# Redesigning a minibinder, one mutation at a time

Our target was a DUF2147 domain-containing protein from Candidatus Yanofskybacteria.

Target sequence: MKKEYFLKCWVGPGMFPDERSICFKDKDGNDISGFVWAGAVDEENGLVRVDICNETLDVFLVTNGGWELFMSRRVWVPKDAIVIKNKEK

Starting binder sequence: GRLLSKEEVKEIAERVLNAKTVEEFWKRLIEELSKESIVLSAAVFPLESKDYKAVLENIPEVIVLARLMDKESGETAIKQVKINPKENQ

Folding the sequences together gives this model.
């Protein structure tokens, strides 16, 4: 089994069919917004697929290879903002 | 087109606050920003709401996000600003 990590976020439309906008809070409660490829987003559930770059006891450092965020490309988020899904096969 | 400052994006967004809904605001914001800059992407996040059909003047806080490009240099930037439609009515 391989794990996939998803970040809980507000999902909005993009200007193009293959684009979505997202907004979430970092570990300090700051609003982080940006644009991401539509295929990385589960719009119905408010999730964006992320990779885990690092972690502490309470937080994950997350990224997505294609997202463009205000001021950062890697963001520390609370671990409870992450949904873990097991991908079978 | 030129790269607008954070303050210029905010001033432009404030001029569009007579839009009825969040969706109308978003579309008109893109039109107004496009007069001043090349707009690569734009988004609006109605905080405490996920409904683009919501009445804009009733929304306490909106995040405006714009990815802009300078026509001459090709330089790009992402600007994030907060505006308060409810307090500006």

Every structure and every change in binding described here was computed; nothing was measured at the bench.

## Round 1: Q80->N

The first mutation was Q80->N, in the binder's third strand, and it ranked far lower than the reference, which was the starting design. Q80 had used its side chain to hydrogen-bond the target's backbone at D31 and S33 and the side chain of S33, while also lying against F70. With N80 the binder could no longer be placed with confidence, so there were no new contacts to read. Asparagine carries the same amide on a shorter side chain, so lost reach is a likely reason. Q80 stayed.

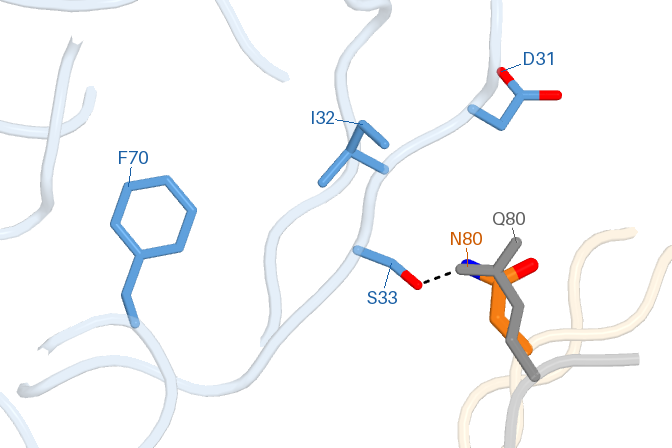
Close-up of Q80->N, with the old side chain in gray, the new one in orange and the target's D31, I32, S33 and F70 in blue. Dashes in these pictures mark polar contacts in a single prediction; the text goes by what most predictions agree on, which may be fewer bonds.

## Round 2: F45->D

Next came F45->D, in the first strand, and it was predicted to impair binding severely. F45 had sat in a largely hydrophobic part of the target, touching W10, S21, I22, C23 and S33. The D45 version gave no dependable placement. Our inference is that a negative charge is poorly suited to a site lined by W10 and I22. The reference kept F45.

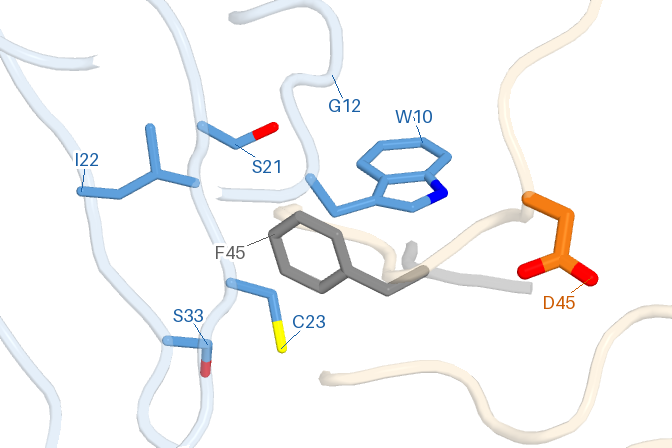
Close-up of F45->D, with the variant laid onto the earlier design's pose, near the target's W10, G12, S21, I22, C23 and S33.

## Round 3: A43->L

A43->L, also in the first strand, ranked far below the reference. A43 had rested its small side chain against the target's F35. Leucine is hydrophobic too, so polarity cannot be the trouble; its extra size may be. The model did not settle on a trustworthy arrangement for L43, so that remains a guess, and A43 was retained.

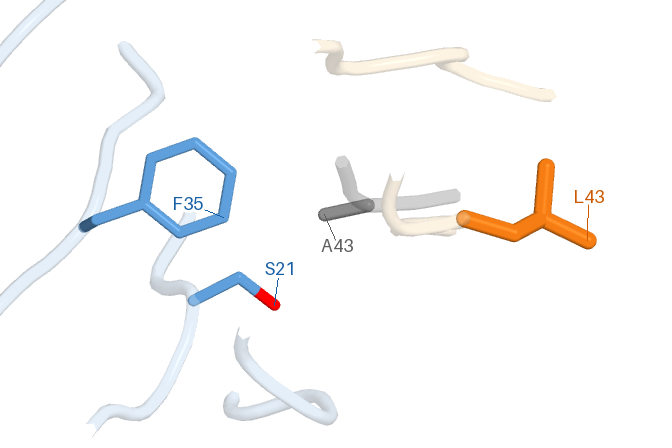
Close-up of A43->L, with the target's S21 and F35.

## Round 4: L65->K

In the second strand, L65->K was predicted to weaken binding by a large margin. L65 had covered S33, G34 and F35 of the target with a purely hydrophobic side chain. Lysine puts a positive charge in that place, which probably suits F35 badly. No reliable pose emerged for K65, and the reference was unchanged.

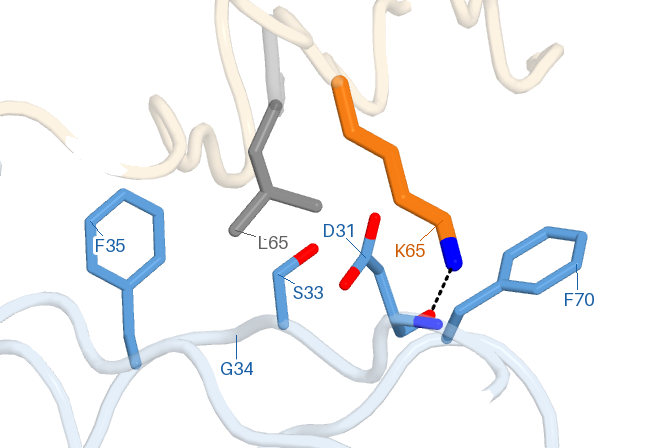
Close-up of L65->K, with the target's D31, S33, G34, F35 and F70.

## Round 5: S41->A

S41->A ranked lower, though the drop was not among the large ones. In the first strand, S41 had hydrogen-bonded the target's E19 and touched F35. A41 still met F35 and picked up M15, but it had no hydroxyl with which to keep the bond to E19, and that loss is the likeliest reason for the result. Elsewhere, W26 lost G14, while I30 and V39 both lost M15. S41 remained in the reference.

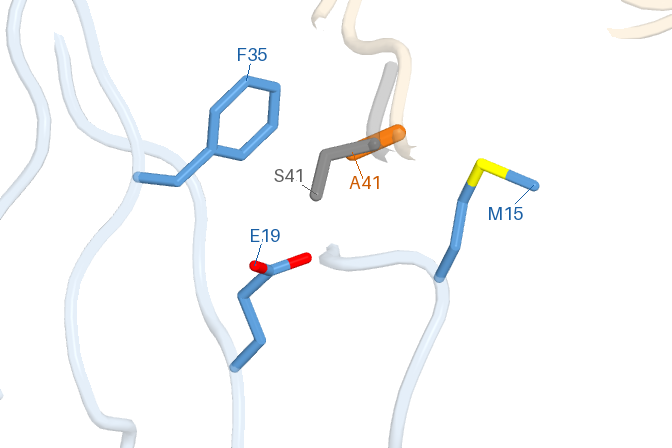
Close-up of S41->A, with the target's M15, E19 and F35.

## Round 6: I30->F

Moving to the second helix, I30->F was predicted to impair binding. The residue's own contact hardly tells us why: I30 had touched the target's M15, and so did F30. The differences lay around it, where W26 lost P13 and G14, and F45 lost S33. Perhaps the bulkier aromatic ring disturbed how its neighbors sat. The reference went on with I30.

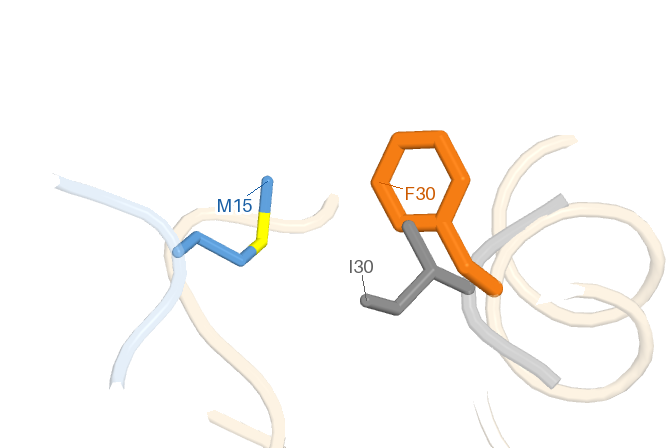
Close-up of I30->F, with the target's M15.

## Round 7: I63->P

I63->P, in the second strand, ranked far lower. I63 had lain against the target's D31, a modest contact for so large a fall. Proline has no backbone NH to offer and fits poorly within a strand, so the damage may have been to the binder's own fold rather than to that one contact. P63 yielded no confident placement, and I63 was kept.

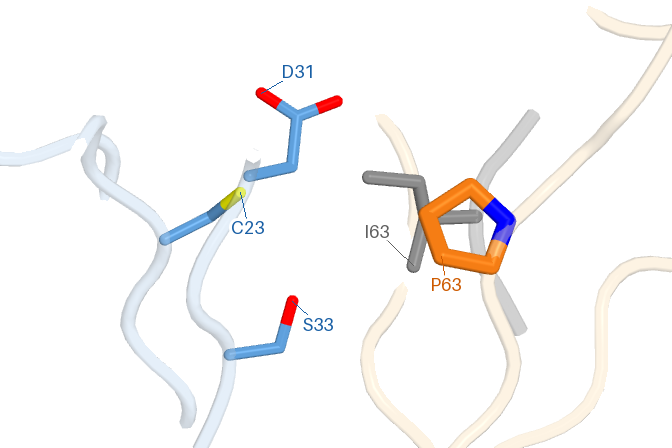
Close-up of I63->P, with the target's C23, D31 and S33.

## Round 8: I38->E

The next mutation, I38->E at the start of the first strand, was predicted to weaken binding. Neither I38 nor E38 held a steady contact with the target, so any effect had to be indirect. W26 lost P13, V39 lost M15 and F45 lost S33, while the binder's E61 came close to the target's D31, which has the same charge. These shifts accompany the result, but they do not show how position 38 caused it. I38 stayed.

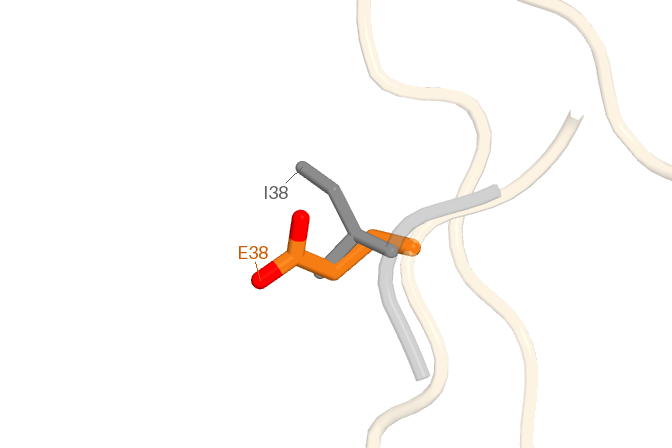
Close-up of I38->E, where no target residue is close enough to be drawn.

## Round 9: K82->L

K82->L, in the third strand, ranked lower than the reference. K82 had formed a salt bridge with the target's D31, and L82 only grazed that residue. The simplest reading is electrostatic: leucine has no positive charge to set against the aspartate. K82 was carried on.

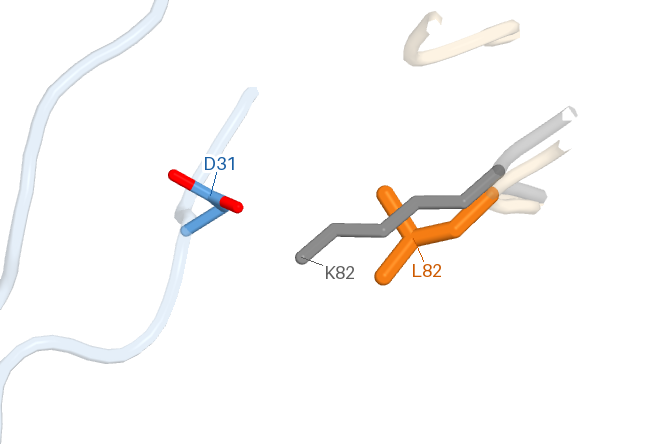
Close-up of K82->L, with the target's D31.

## Round 10: Q80->P

We came back to position 80 with Q80->P, which was predicted to impair binding severely, as Q80->N had been. The reference glutamine still held its hydrogen bonds to D31 and S33 and its contact with F70. Proline's side chain cannot hydrogen-bond at all, which probably cost the design those links. As before, the pose was too uncertain to interpret, and Q80 survived.

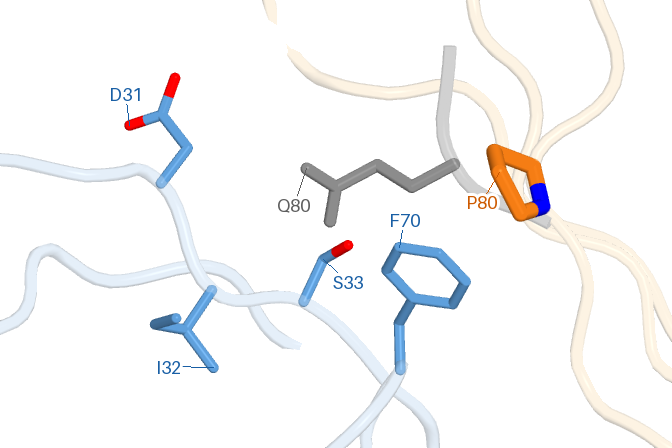
Close-up of Q80->P, with the target's D31, I32, S33 and F70.

## Round 11: L65->F

Position 65 also had a second test, L65->F, and this too ranked far lower. Here the hydrophobic character was preserved, unlike in L65->K, yet the model again found no convincing placement. L65 had been in touch with the target's S33, G34 and F35, and a bulkier aromatic ring may simply not fit there. Leucine remained in the reference.

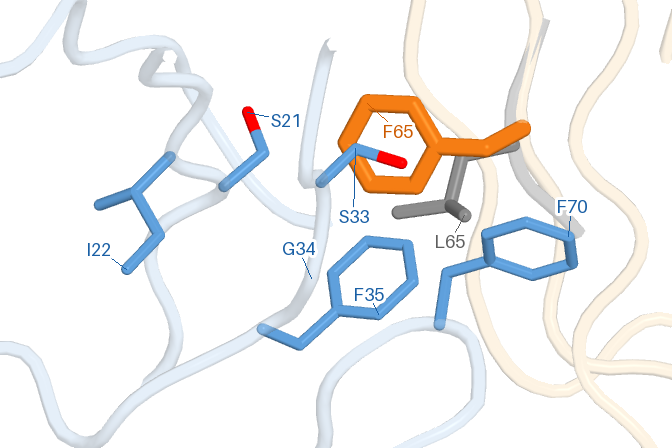
Close-up of L65->F, with the target's S21, I22, S33, G34, F35 and F70.

## Round 12: W26->N

W26->N, in the second helix, was predicted to weaken binding. W26 had spread across P13, G14 and M15 of the target, whereas N26 reached none of them steadily. A small polar side chain offers far less hydrophobic surface than tryptophan, which plausibly accounts for the drop. A43 also lost its contact with F35. The reference held on to W26.

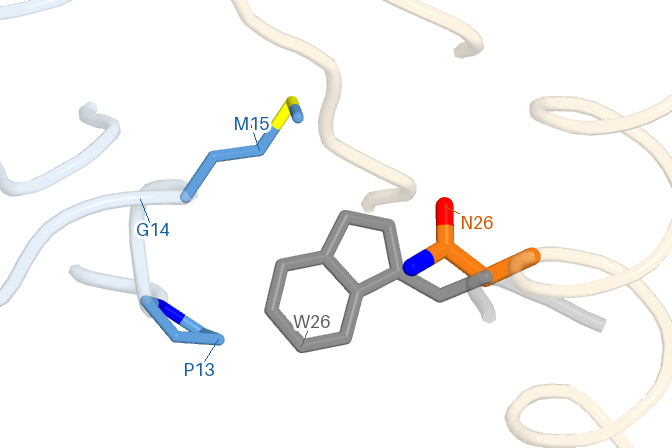
Close-up of W26->N, with the target's P13, G14 and M15.

## Round 13: L40->E

With L40->E, in the first strand, the design ranked higher, and E40 entered the reference. The contacts do not explain the gain. L40 had only brushed the target's M15 and F16, E40 did the same, and V39 actually lost its contact with M15. What can be said is that this position, at the margin of the interface, accepted a charged side chain.

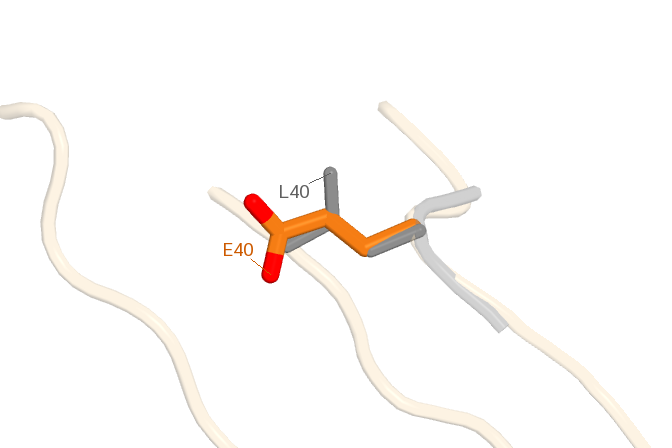
Close-up of L40->E, where no target residue is close enough to be drawn.

## Round 14: F45->L

F45->L, tried with E40 in place, was predicted to improve binding, so L45 joined the reference. On its own contacts it looks like a loss: F45 had touched W10, S21, I22, C23 and S33, and L45 kept only W10 and S21. Next door, however, L47 gained a hydrogen bond from its backbone to W10 and a contact with C23. The smaller side chain may have let the neighboring loop settle closer to the target.

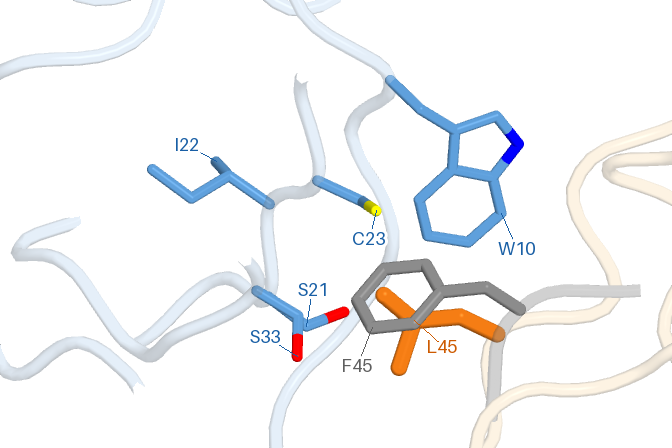
Close-up of F45->L, with the target's W10, S21, I22, C23 and S33.

## Round 15: L47->S

L47->S then tested that loop directly, and it ranked far lower. L47 had been resting on W10 and C23 while its backbone hydrogen-bonded W10. S47 kept no steady contact with the target, and even the backbone bond was gone, although serine has a backbone too. A likely reason is that the small polar side chain could not anchor the loop against W10. The reference retained L47.

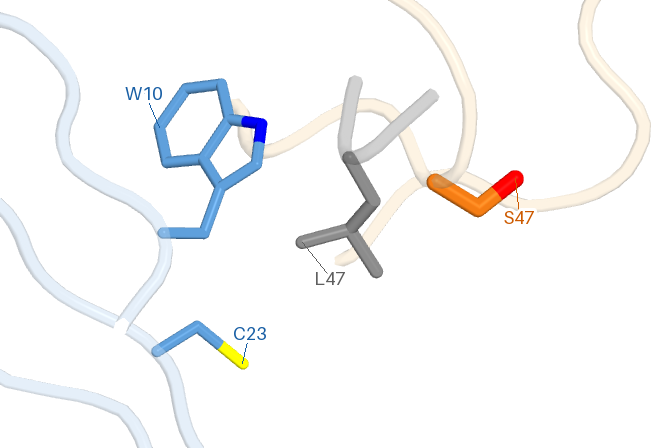
Close-up of L47->S, with the target's W10 and C23.

## Round 16: A42->Q

A42->Q, in the first strand, was predicted to impair binding by a wide margin. A42 had made only light contact with the target's M15 and F35, so little was there to lose. Glutamine is much larger as well as polar, and room for it may be lacking. Without a dependable pose for Q42, we cannot say more. A42 stayed.

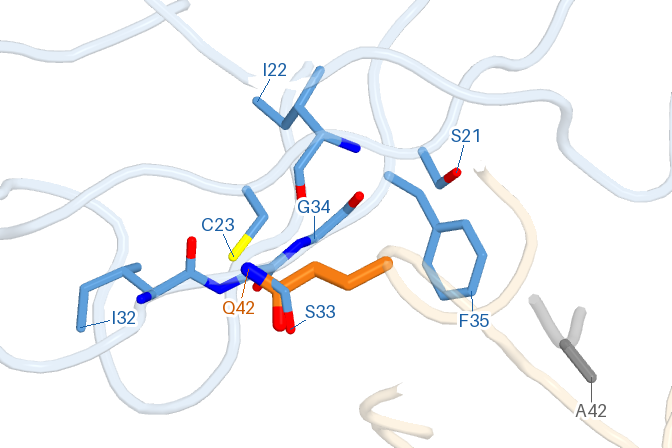
Close-up of A42->Q, with the variant laid onto the earlier design's pose, near the target's S21, I22, C23, I32, S33, G34 and F35.

## Round 17: L45->D

L45->D put aspartate at position 45 again, this time replacing leucine, and it ranked far lower. L45 had been touching W10 and S21. D45 left the binder without a confident placement, just as it had when it replaced phenylalanine, which again suggests that a negative charge is unwelcome beside W10. The reference kept L45.

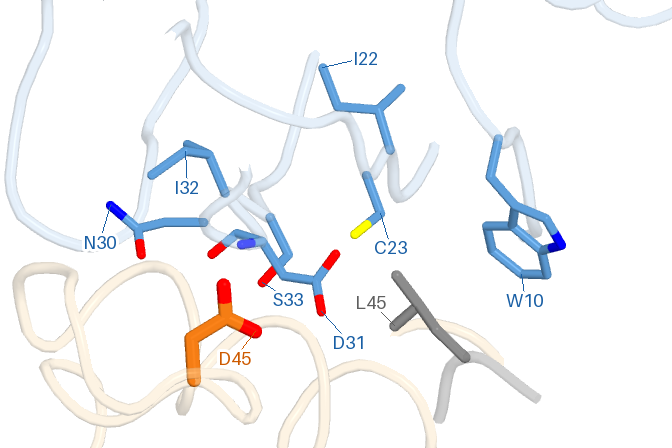
Close-up of L45->D, with the variant laid onto the earlier design's pose, near the target's W10, I22, C23, N30, D31, I32 and S33.

## The final design

The best design overall was the starting binder with L40->E and F45->L, and it ranked far higher than the start.

Final binder sequence: GRLLSKEEVKEIAERVLNAKTVEEFWKRLIEELSKESIVESAAVLPLESKDYKAVLENIPEVIVLARLMDKESGETAIKQVKINPKENQ

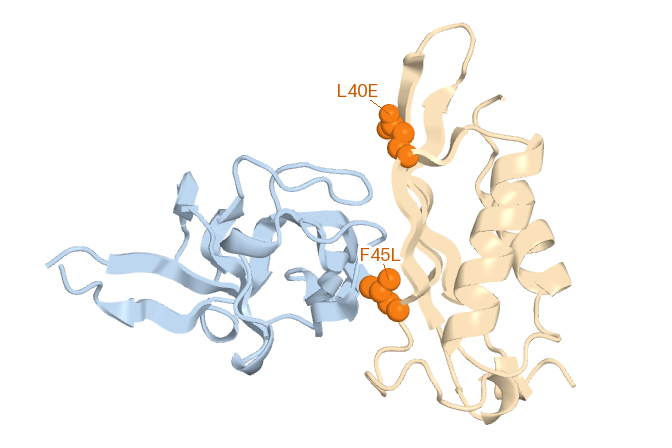
The whole final complex, with the target in pale blue, the binder in pale orange and the side chains that differ from the start as orange spheres.

## What this target wants from a binder

Around the target's W10, the predictions favor hydrophobic side chains of the right size. Leucine at 45 was preferred to phenylalanine, aspartate failed there in both backgrounds, and L47 was worth far more than serine. Near F35, they favor small residues at 42 and 43 and leucine at 65, where both a charged and a bulkier aromatic replacement ranked far lower.

Polar partners matter where the target offers polar groups. Q80 appears finely matched to D31 and S33, since neither asparagine nor proline could stand in for it. K82 suits the acidic D31, and S41 suits E19. R67 lay near E19 and E68 in the final model, a sensible place for a positive charge, though it was never tested.

Over P13, G14 and M15, the predictions favor W26 and I30, with a broad aromatic at the first and isoleucine rather than phenylalanine at the second. At 63, proline is best avoided in the strand facing D31.

Two lessons stay open. Glutamate helped at 40 but hurt at 38, and the contacts explain neither result, so a position at the edge of the interface is worth testing rather than assuming. And F45->L was tried only with E40 present, so its benefit without E40 is unknown.